# Shaping a nanobody against the copper chaperone PCu(A)C

An arginine projects from a strand of the copper chaperone PCu(A)C, placing a positive charge in a site rich in methionines and prolines. This protein, from a gammaproteobacterium, is our target, and the binder is a 112-residue nanobody.

Target sequence: MKLLKYTVITLVFISDISLANLSLENSWVRAAPMNSTKMSAYGLLKNNTMSSFNLIRIEASGFKNTQIHQSQINKEIMSMKELKNFTIEANSEIELTPGGKHIMLQSPMKIFKIDDSVELLLFFESSYEEKVIRVNAPIKREAP

Starting nanobody: EVQLVESGGGLVQAGGSLRLSCVASGILLSNFYTAWYRQPPGNERDWVATISGSGTDYADSVKGRFTVSRDNAKNTLYLQMNSLEPEDTATYYCWDEFFDIWGQGTLVTVSS

Folding the sequences together gives this model.
Amino acid sequence: MKLLKYTVITLVFISDISLANLSLENSWVRAAPMNSTKMSAYGLLKNNTMSSFNLIRIEASGFKNTQIHQSQINKEIMSMKELKNFTIEANSEIELTPGGKHIMLQSPMKIFKIDDSVELLLFFESSYEEKVIRVNAPIKREAP
Amino acid sequence: EVQLVESGGGLVQAGGSLRLSCVASGILLSNFYTAWYRQPPGNERDWVATISGSGTDYADSVKGRFTVSRDNAKNTLYLQMNSLEPEDTATYYCWDEFFDIWGQGTLVTVSS
């Protein structure tokens, strides 16, 4: 009774401890036709740490360049703006979504099909440390 | 001020053709991911066709009958629909991914 209860609690605690860092949850890339010059990646960027981090670089497998863009409205005209400084505050989250902030994947070097994945490396830094996260973002036509 | 406006819908007999237009204002449609969707009466909105850069893609149900194109000088997206079937009856919407903007839709009714 006690030993079984302790063992079950230990396993549950181990699986529950996985959330102590930066993450890009529910990541995905929108499927695009062949000969597209750009693709977009989305997801929920979470910072479950006590420190603010700057996202300084993104690398995407099979693409030459990556940028973070934001849609904005200036005097009734909507445009896209590259974000050169992208900070995620301590204990916060930022949604990357159509019509908002998104990851722009430029110059595909191969044909990407639905159910392929793109490996993303996101490089963060704070005043104290650097962090790199790796996610595999599936290619889908619609948000999962 | 930012708008997508569809036009060209109407009543047409099976086997007929229609050309839908989507005129954008307040944004440029050039090399962006833009698409046509349709919503049949009482059903969910379904993807029809996409244009991104020079690339195009189509739902299986419309391949060979529908053609998506874009005129950048007119900032207009087109959907040429040929060999129309009653199952093509729907409200057709254009959509721009980067700005997440939908038009108000244009109704296409295909009678038998």

Every structure and outcome here is computed, with nothing measured at the bench. Numbering runs sequentially along each chain, without an antibody scheme.

The arginine is target R30, and at the start it meets binder Y33, W95 and E97. The binder's CDR2 loop lies against target P33, while CDR1 and CDR3 reach target M78 and M80. Each variant carries mutations in the binder and is compared with the parent, the best design so far.

## The methionine patch and the flank of R30

We begin with F32L and T50I. Binder F32, in CDR1, rests on target M80, and T50, in CDR2, on target P33. The prediction suggests much poorer binding. I50 still meets the proline, but L32 has no stable partner, and binder F98 loses target S71 and H102, although Y33 gains target A31 and A32. Leucine may lack the reach of the aromatic ring, but either mutation could be responsible.

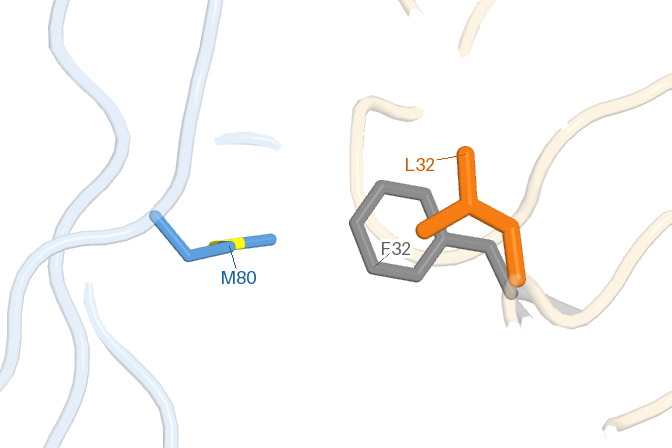
F32L beside target M80, with the old side chain in gray, the new one in orange and target residues in blue. Here and below, any dashes link polar atoms that lie close in one sampled model; some don't hold up in repeat predictions, and the text doesn't count them.

F98N and D100G both alter CDR3. F98 lies against target M80, H102 and M104 and makes a backbone hydrogen bond to S71, while D100 touches target P98. Note that this pair is expected to strengthen the complex, so it becomes the parent. N98 keeps M80 and forms a backbone-to-backbone hydrogen bond with target G99. G100 only grazes the target, and binder W95 now reaches P98. Smaller residues plausibly let the loop settle differently against this proline-glycine segment.

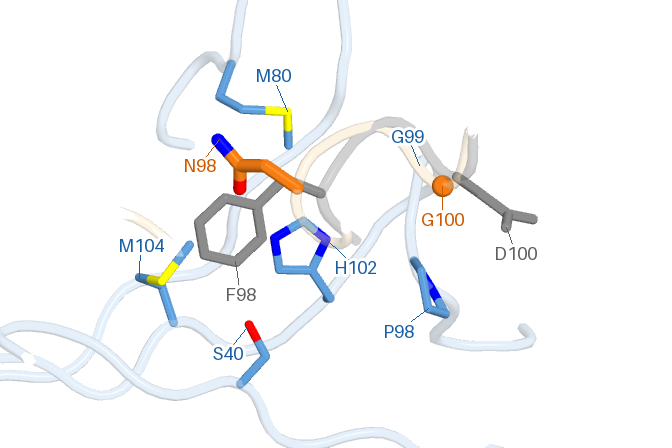
F98N and D100G among target S40, M80, P98, G99, H102 and M104.

Let's talk about Y33D with G100A. Y33, in CDR1, leans on target R30, and G100 skims target P98 and G99. The pair badly hurts predicted binding. The nanobody docks differently, with D33 forming a salt bridge to target K38 and A100 touching R30. An aromatic ring suits the flat, charged end of arginine, and the new ion pair may be a poor substitute. The added methyl at position 100 could also contribute.

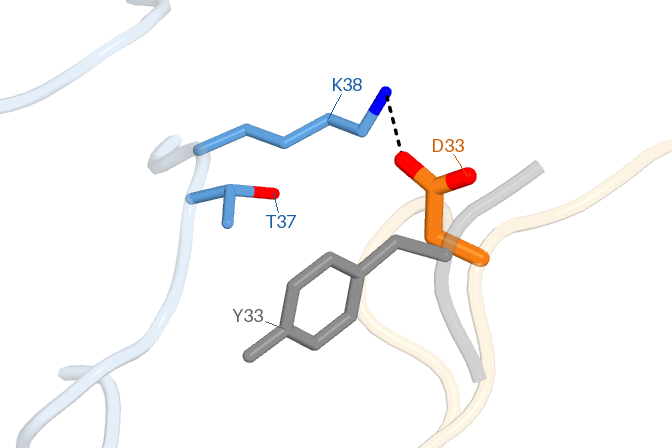
Y33D near target T37 and K38, with the old binder laid onto the new pose.

Y33R replaces the same tyrosine on target R30, while F99L changes a CDR3 ring lying across target M78, S79 and M80. This variant shows far poorer computed binding. The binder shifts again: R33 hydrogen-bonds to the backbone of target N35, and L99 keeps both methionines while making a backbone hydrogen bond to R30. Repulsion between the two arginines could explain the move.

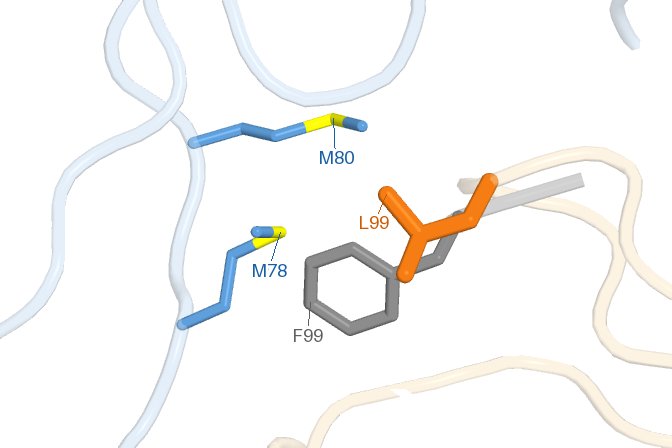
F99L near target M78 and M80, with the old binder laid onto the new pose.

## The edges at M78 and P33

I27T changes a CDR1 residue resting on target M78, and G55L adds a side chain where CDR2 only brushes target P33, M34 and N35. Once both are introduced, the nanobody becomes a tighter binder in the model, and both are carried forward. T27 keeps M78 and hydrogen-bonds to the backbone of target E76 and M78. L55 covers target P33, N35 and S36. Binder Y37 trades its hydrogen bond to target E142 for bonds to R30 and the R141 backbone, while binder G26 and S52 lose theirs. Either the new hydroxyl or the added nonpolar surface could account for the gain.

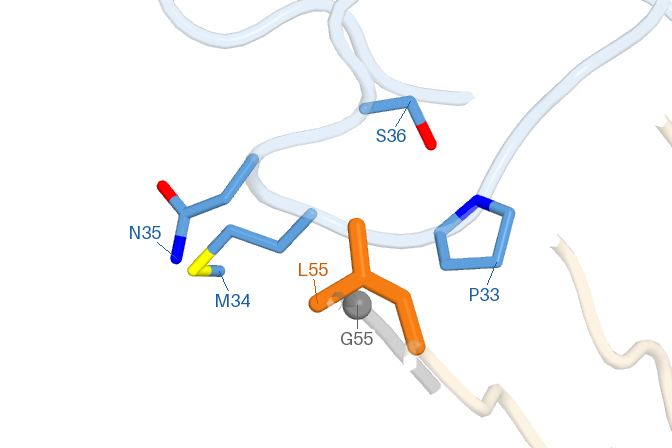
G55L beside target P33, M34, N35 and S36.

Next come T34L and F99I. T34, in CDR1, has no lasting target contact, and F99 now rests only on target M78. The calculation suggests better binding, and this variant becomes the parent. L34 makes no lasting contact either, and I99 merely grazes target M78 and G99. Some interactions disappear, including that of binder F32 with target M80. The contacts do not explain this improvement.

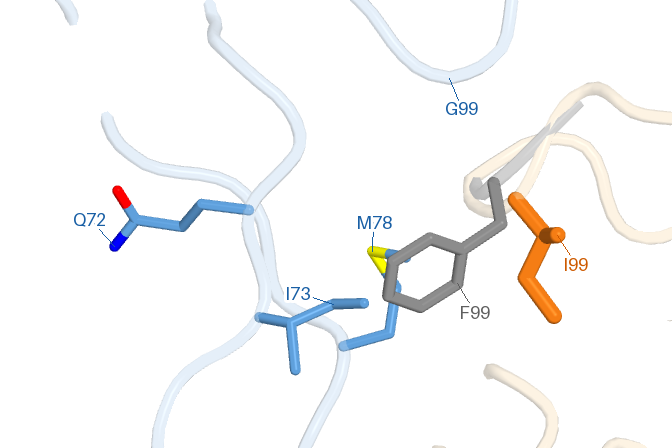
F99I near target Q72, I73, M78 and G99.

## R30 and the neighboring P33 loop

L28Y changes a CDR1 contact with target I77. Its partner, E97V, removes a CDR3 glutamate that forms a salt bridge with target R30, hydrogen-bonds to Y42, touches P98 and pairs its backbone with that of G99. Together they are expected to weaken the complex greatly. The model cannot place this binder reliably, so there are no new contacts to read. Losing the carboxylate is a likely cause, though the bulkier Y28 may matter too.

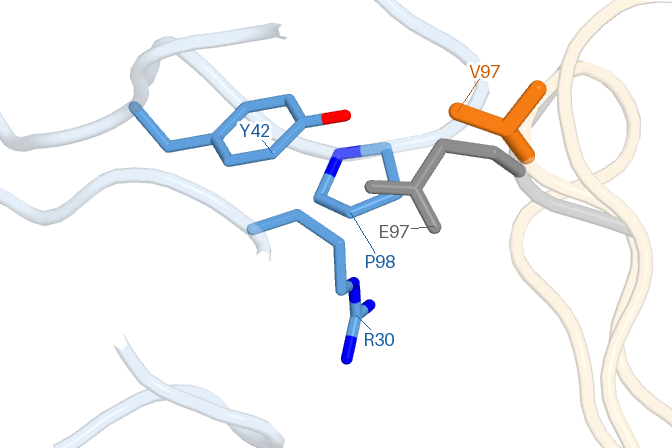
E97V near target R30, Y42 and P98, with the variant laid onto the parent's pose.

Consider L28Q and L55M, which replace the leucine on target I77 and the leucine on target P33, N35 and S36. They leave predicted binding about the same, and the parent stays. Q28 makes only glancing contact, M55 keeps P33 and N35, and binder I99 gains target M78. The I77 contact seems dispensable, and methionine appears to cover the loop adequately.

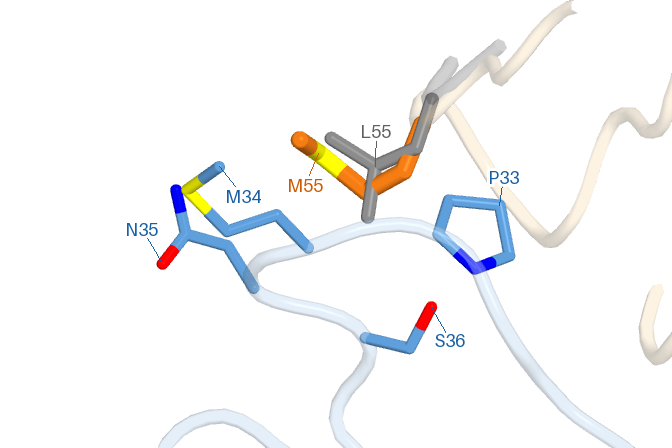
L55M beside target P33, M34, N35 and S36.

Y33D returns, now with L55V. In the parent, Y33 lies on target R30 and L55 on the target's P33 loop. The variant shows much poorer modelled binding. In a changed docking arrangement, D33 again pairs with target K38, and V55 has no stable contact. The recurring shift points toward position 33, without isolating it.

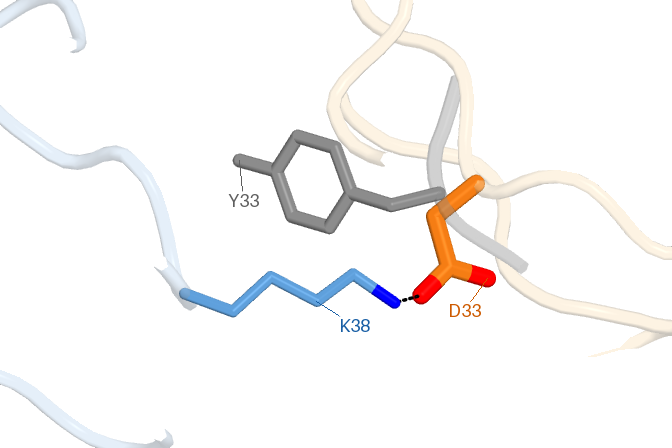
Y33D beside target K38, with the old binder laid onto the new pose.

## CDR3 against P98 and G99

S52T adds a methyl to a CDR2 serine touching target P33, and G100D restores the original aspartate where glycine skims target P98 and G99. With these in place, the nanobody is predicted to become a far weaker binder. T52 keeps P33 and D100 presses on P98. Binder W95 gains contact with target R30, while E97 loses its close packing there. A side chain at position 100 may disturb how CDR3 sits, although T52 could share the blame.

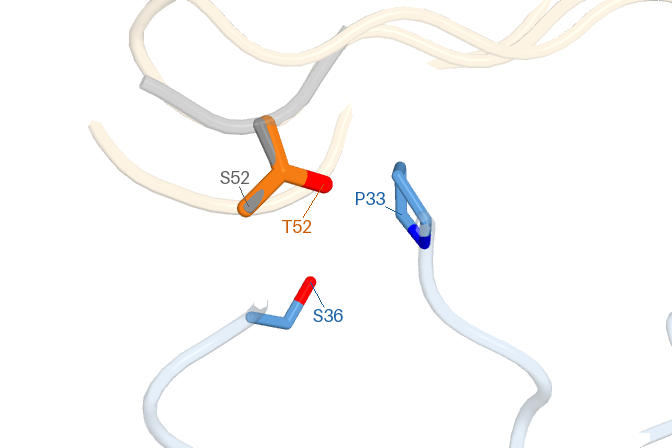
S52T beside target P33 and S36.

N98G removes a side chain lying on target M78 and M80, while G100V adds one at the light contact with target P98 and G99. Modelling suggests much poorer binding. G98 hardly reaches the target, V100 lies against P98 and G99, and binder W95 loses P98. CDR1 contacts also rearrange. Valine may crowd the loop, and the lost methionine contacts may add to the cost.

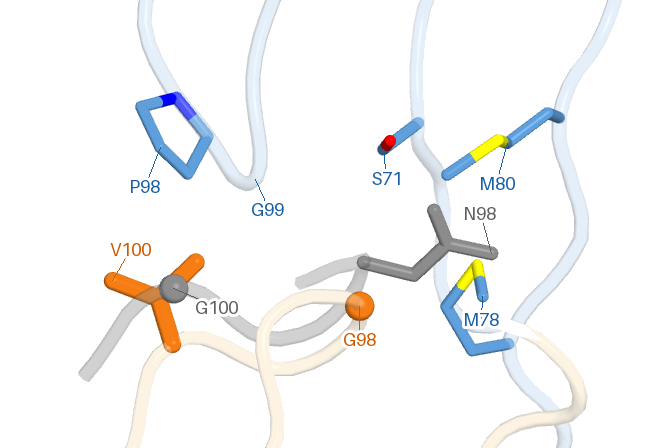
N98G and G100V among target S71, M78, M80, P98 and G99.

## The strand surface at R30, K38 and Y42

T27S trims the threonine that hydrogen-bonds to the backbone of target E76 and M78, and Y33R replaces the ring on target R30. Note that the pair is expected to weaken the complex severely. No reliable docking emerges. Since serine retains a hydroxyl, the positive charge introduced beside R30 is the likelier cause.

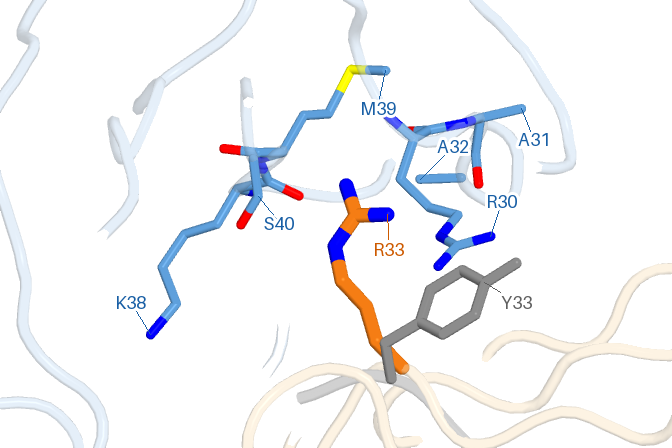
Y33R near target R30, A31, A32, K38, M39 and S40, with the variant laid onto the parent's pose.

Now take G26K and E97D. G26, in CDR1, only brushes target E76, whereas E97 engages target R30, Y42, P98 and G99. Predicted binding hardly changes, and the parent is retained. K26 stays at the margin. D97 loses the glutamate's packing but preserves the salt bridge and the hydrogen bonds, and binder F32 gains target M39. This suggests that the carboxylate matters more than the length of its side chain.

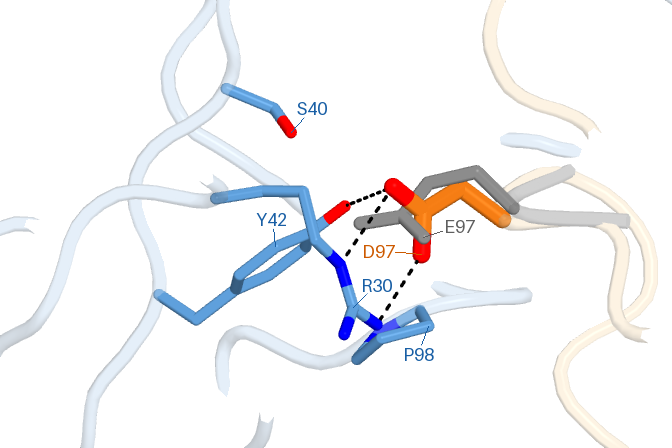
E97D among target R30, S40, Y42 and P98.

W95V removes the CDR3 tryptophan on target P98, and E97L makes the partner of target R30 and Y42 nonpolar. The variant shows far poorer computed binding. V95 loses steady contact. L97 touches R30 and makes a backbone hydrogen bond to it, but the salt bridge and Y42 bond are gone, as are binder Y37's bonds to target R30 and R141. This again fits a need for an acid at position 97, though the missing tryptophan may also count.

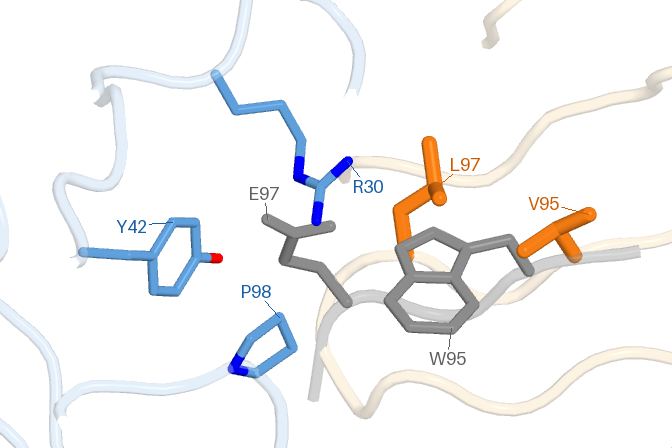
E97L and W95V near target R30, Y42 and P98.

F32W enlarges a ring that now sits on target K38, S40 and M104, and L55V shortens the leucine on target P33, N35 and S36. Once they are introduced, the binder is predicted to be neither appreciably tighter nor weaker, so neither is kept. W32 holds the same partners and adds target M80, while V55 retains the leucine's contacts. Valine's acceptance here strengthens the suspicion that Y33D drove the earlier loss with L55V.

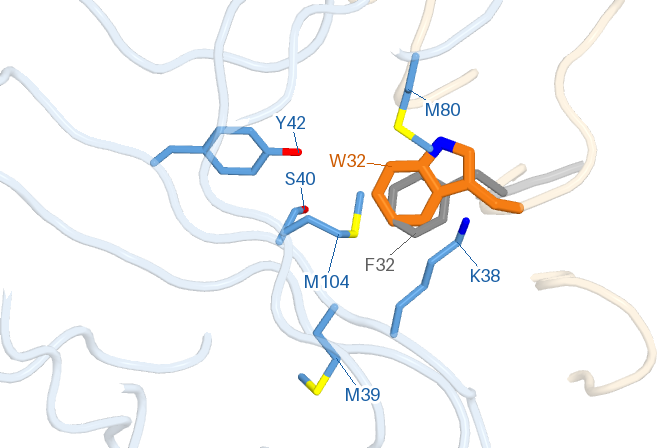
F32W among target K38, M39, S40, Y42, M80 and M104.

Y33D is also paired with D57M. Y33 rests on target R30, while D57, in CDR2, touches target P33 and forms a salt bridge with R141. The prediction suggests much poorer binding. The nanobody moves, D33 bonds to target T37 and K38, and M57 only grazes T37. Giving up contacts with both target arginines probably undermines the parent's orientation.

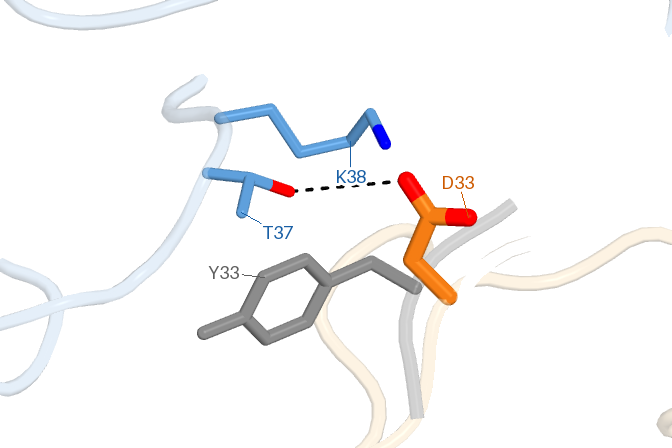
Y33D beside target T37 and K38, with the old binder laid onto the new pose.

## The whole interface

The best design carries I27T, T34L, G55L, F98N, F99I and D100G. It is predicted to bind far better than the start, with a confidently modelled interface.

Final nanobody: EVQLVESGGGLVQAGGSLRLSCVASGTLLSNFYLAWYRQPPGNERDWVATISGSLTDYADSVKGRFTVSRDNAKNTLYLQMNSLEPEDTATYYCWDENIGIWGQGTLVTVSS

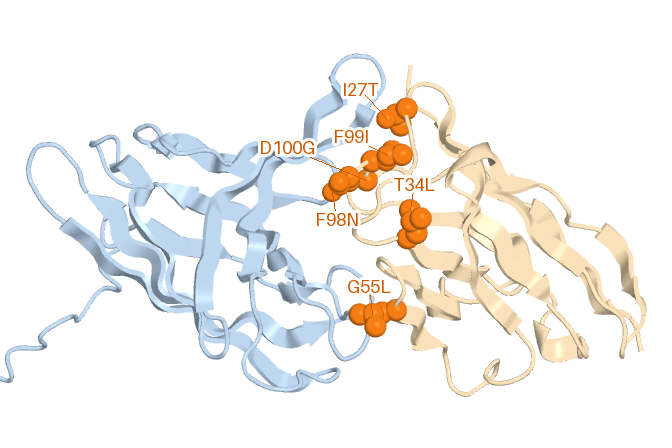
The final complex, with the target in pale blue, the binder in pale orange and side chains that differ from the start as orange spheres.

What does this target want? Because mutations come in pairs, preferences at single positions remain inferences. The predictions favor surrounding target R30 with a tyrosine at binder position 33, a hydrogen bond from framework Y37, and glutamate or aspartate at 97, which also bonds to target Y42. Against target P98, they favor binder W95 and a glycine at 100, with N98 lying on the nearby methionines.

Farther out, they favor an aromatic ring at binder position 32, threonine at 27 to meet the target backbone, a nonpolar side chain at 55 over target P33, and D57 opposite target R141. Binder L34 and I99 help as a pair for unclear reasons, while positions 26 and 28 appear to accept lysine and glutamine respectively. The predictions argue against a charge at 33, a nonpolar residue at 97 and added bulk at 100.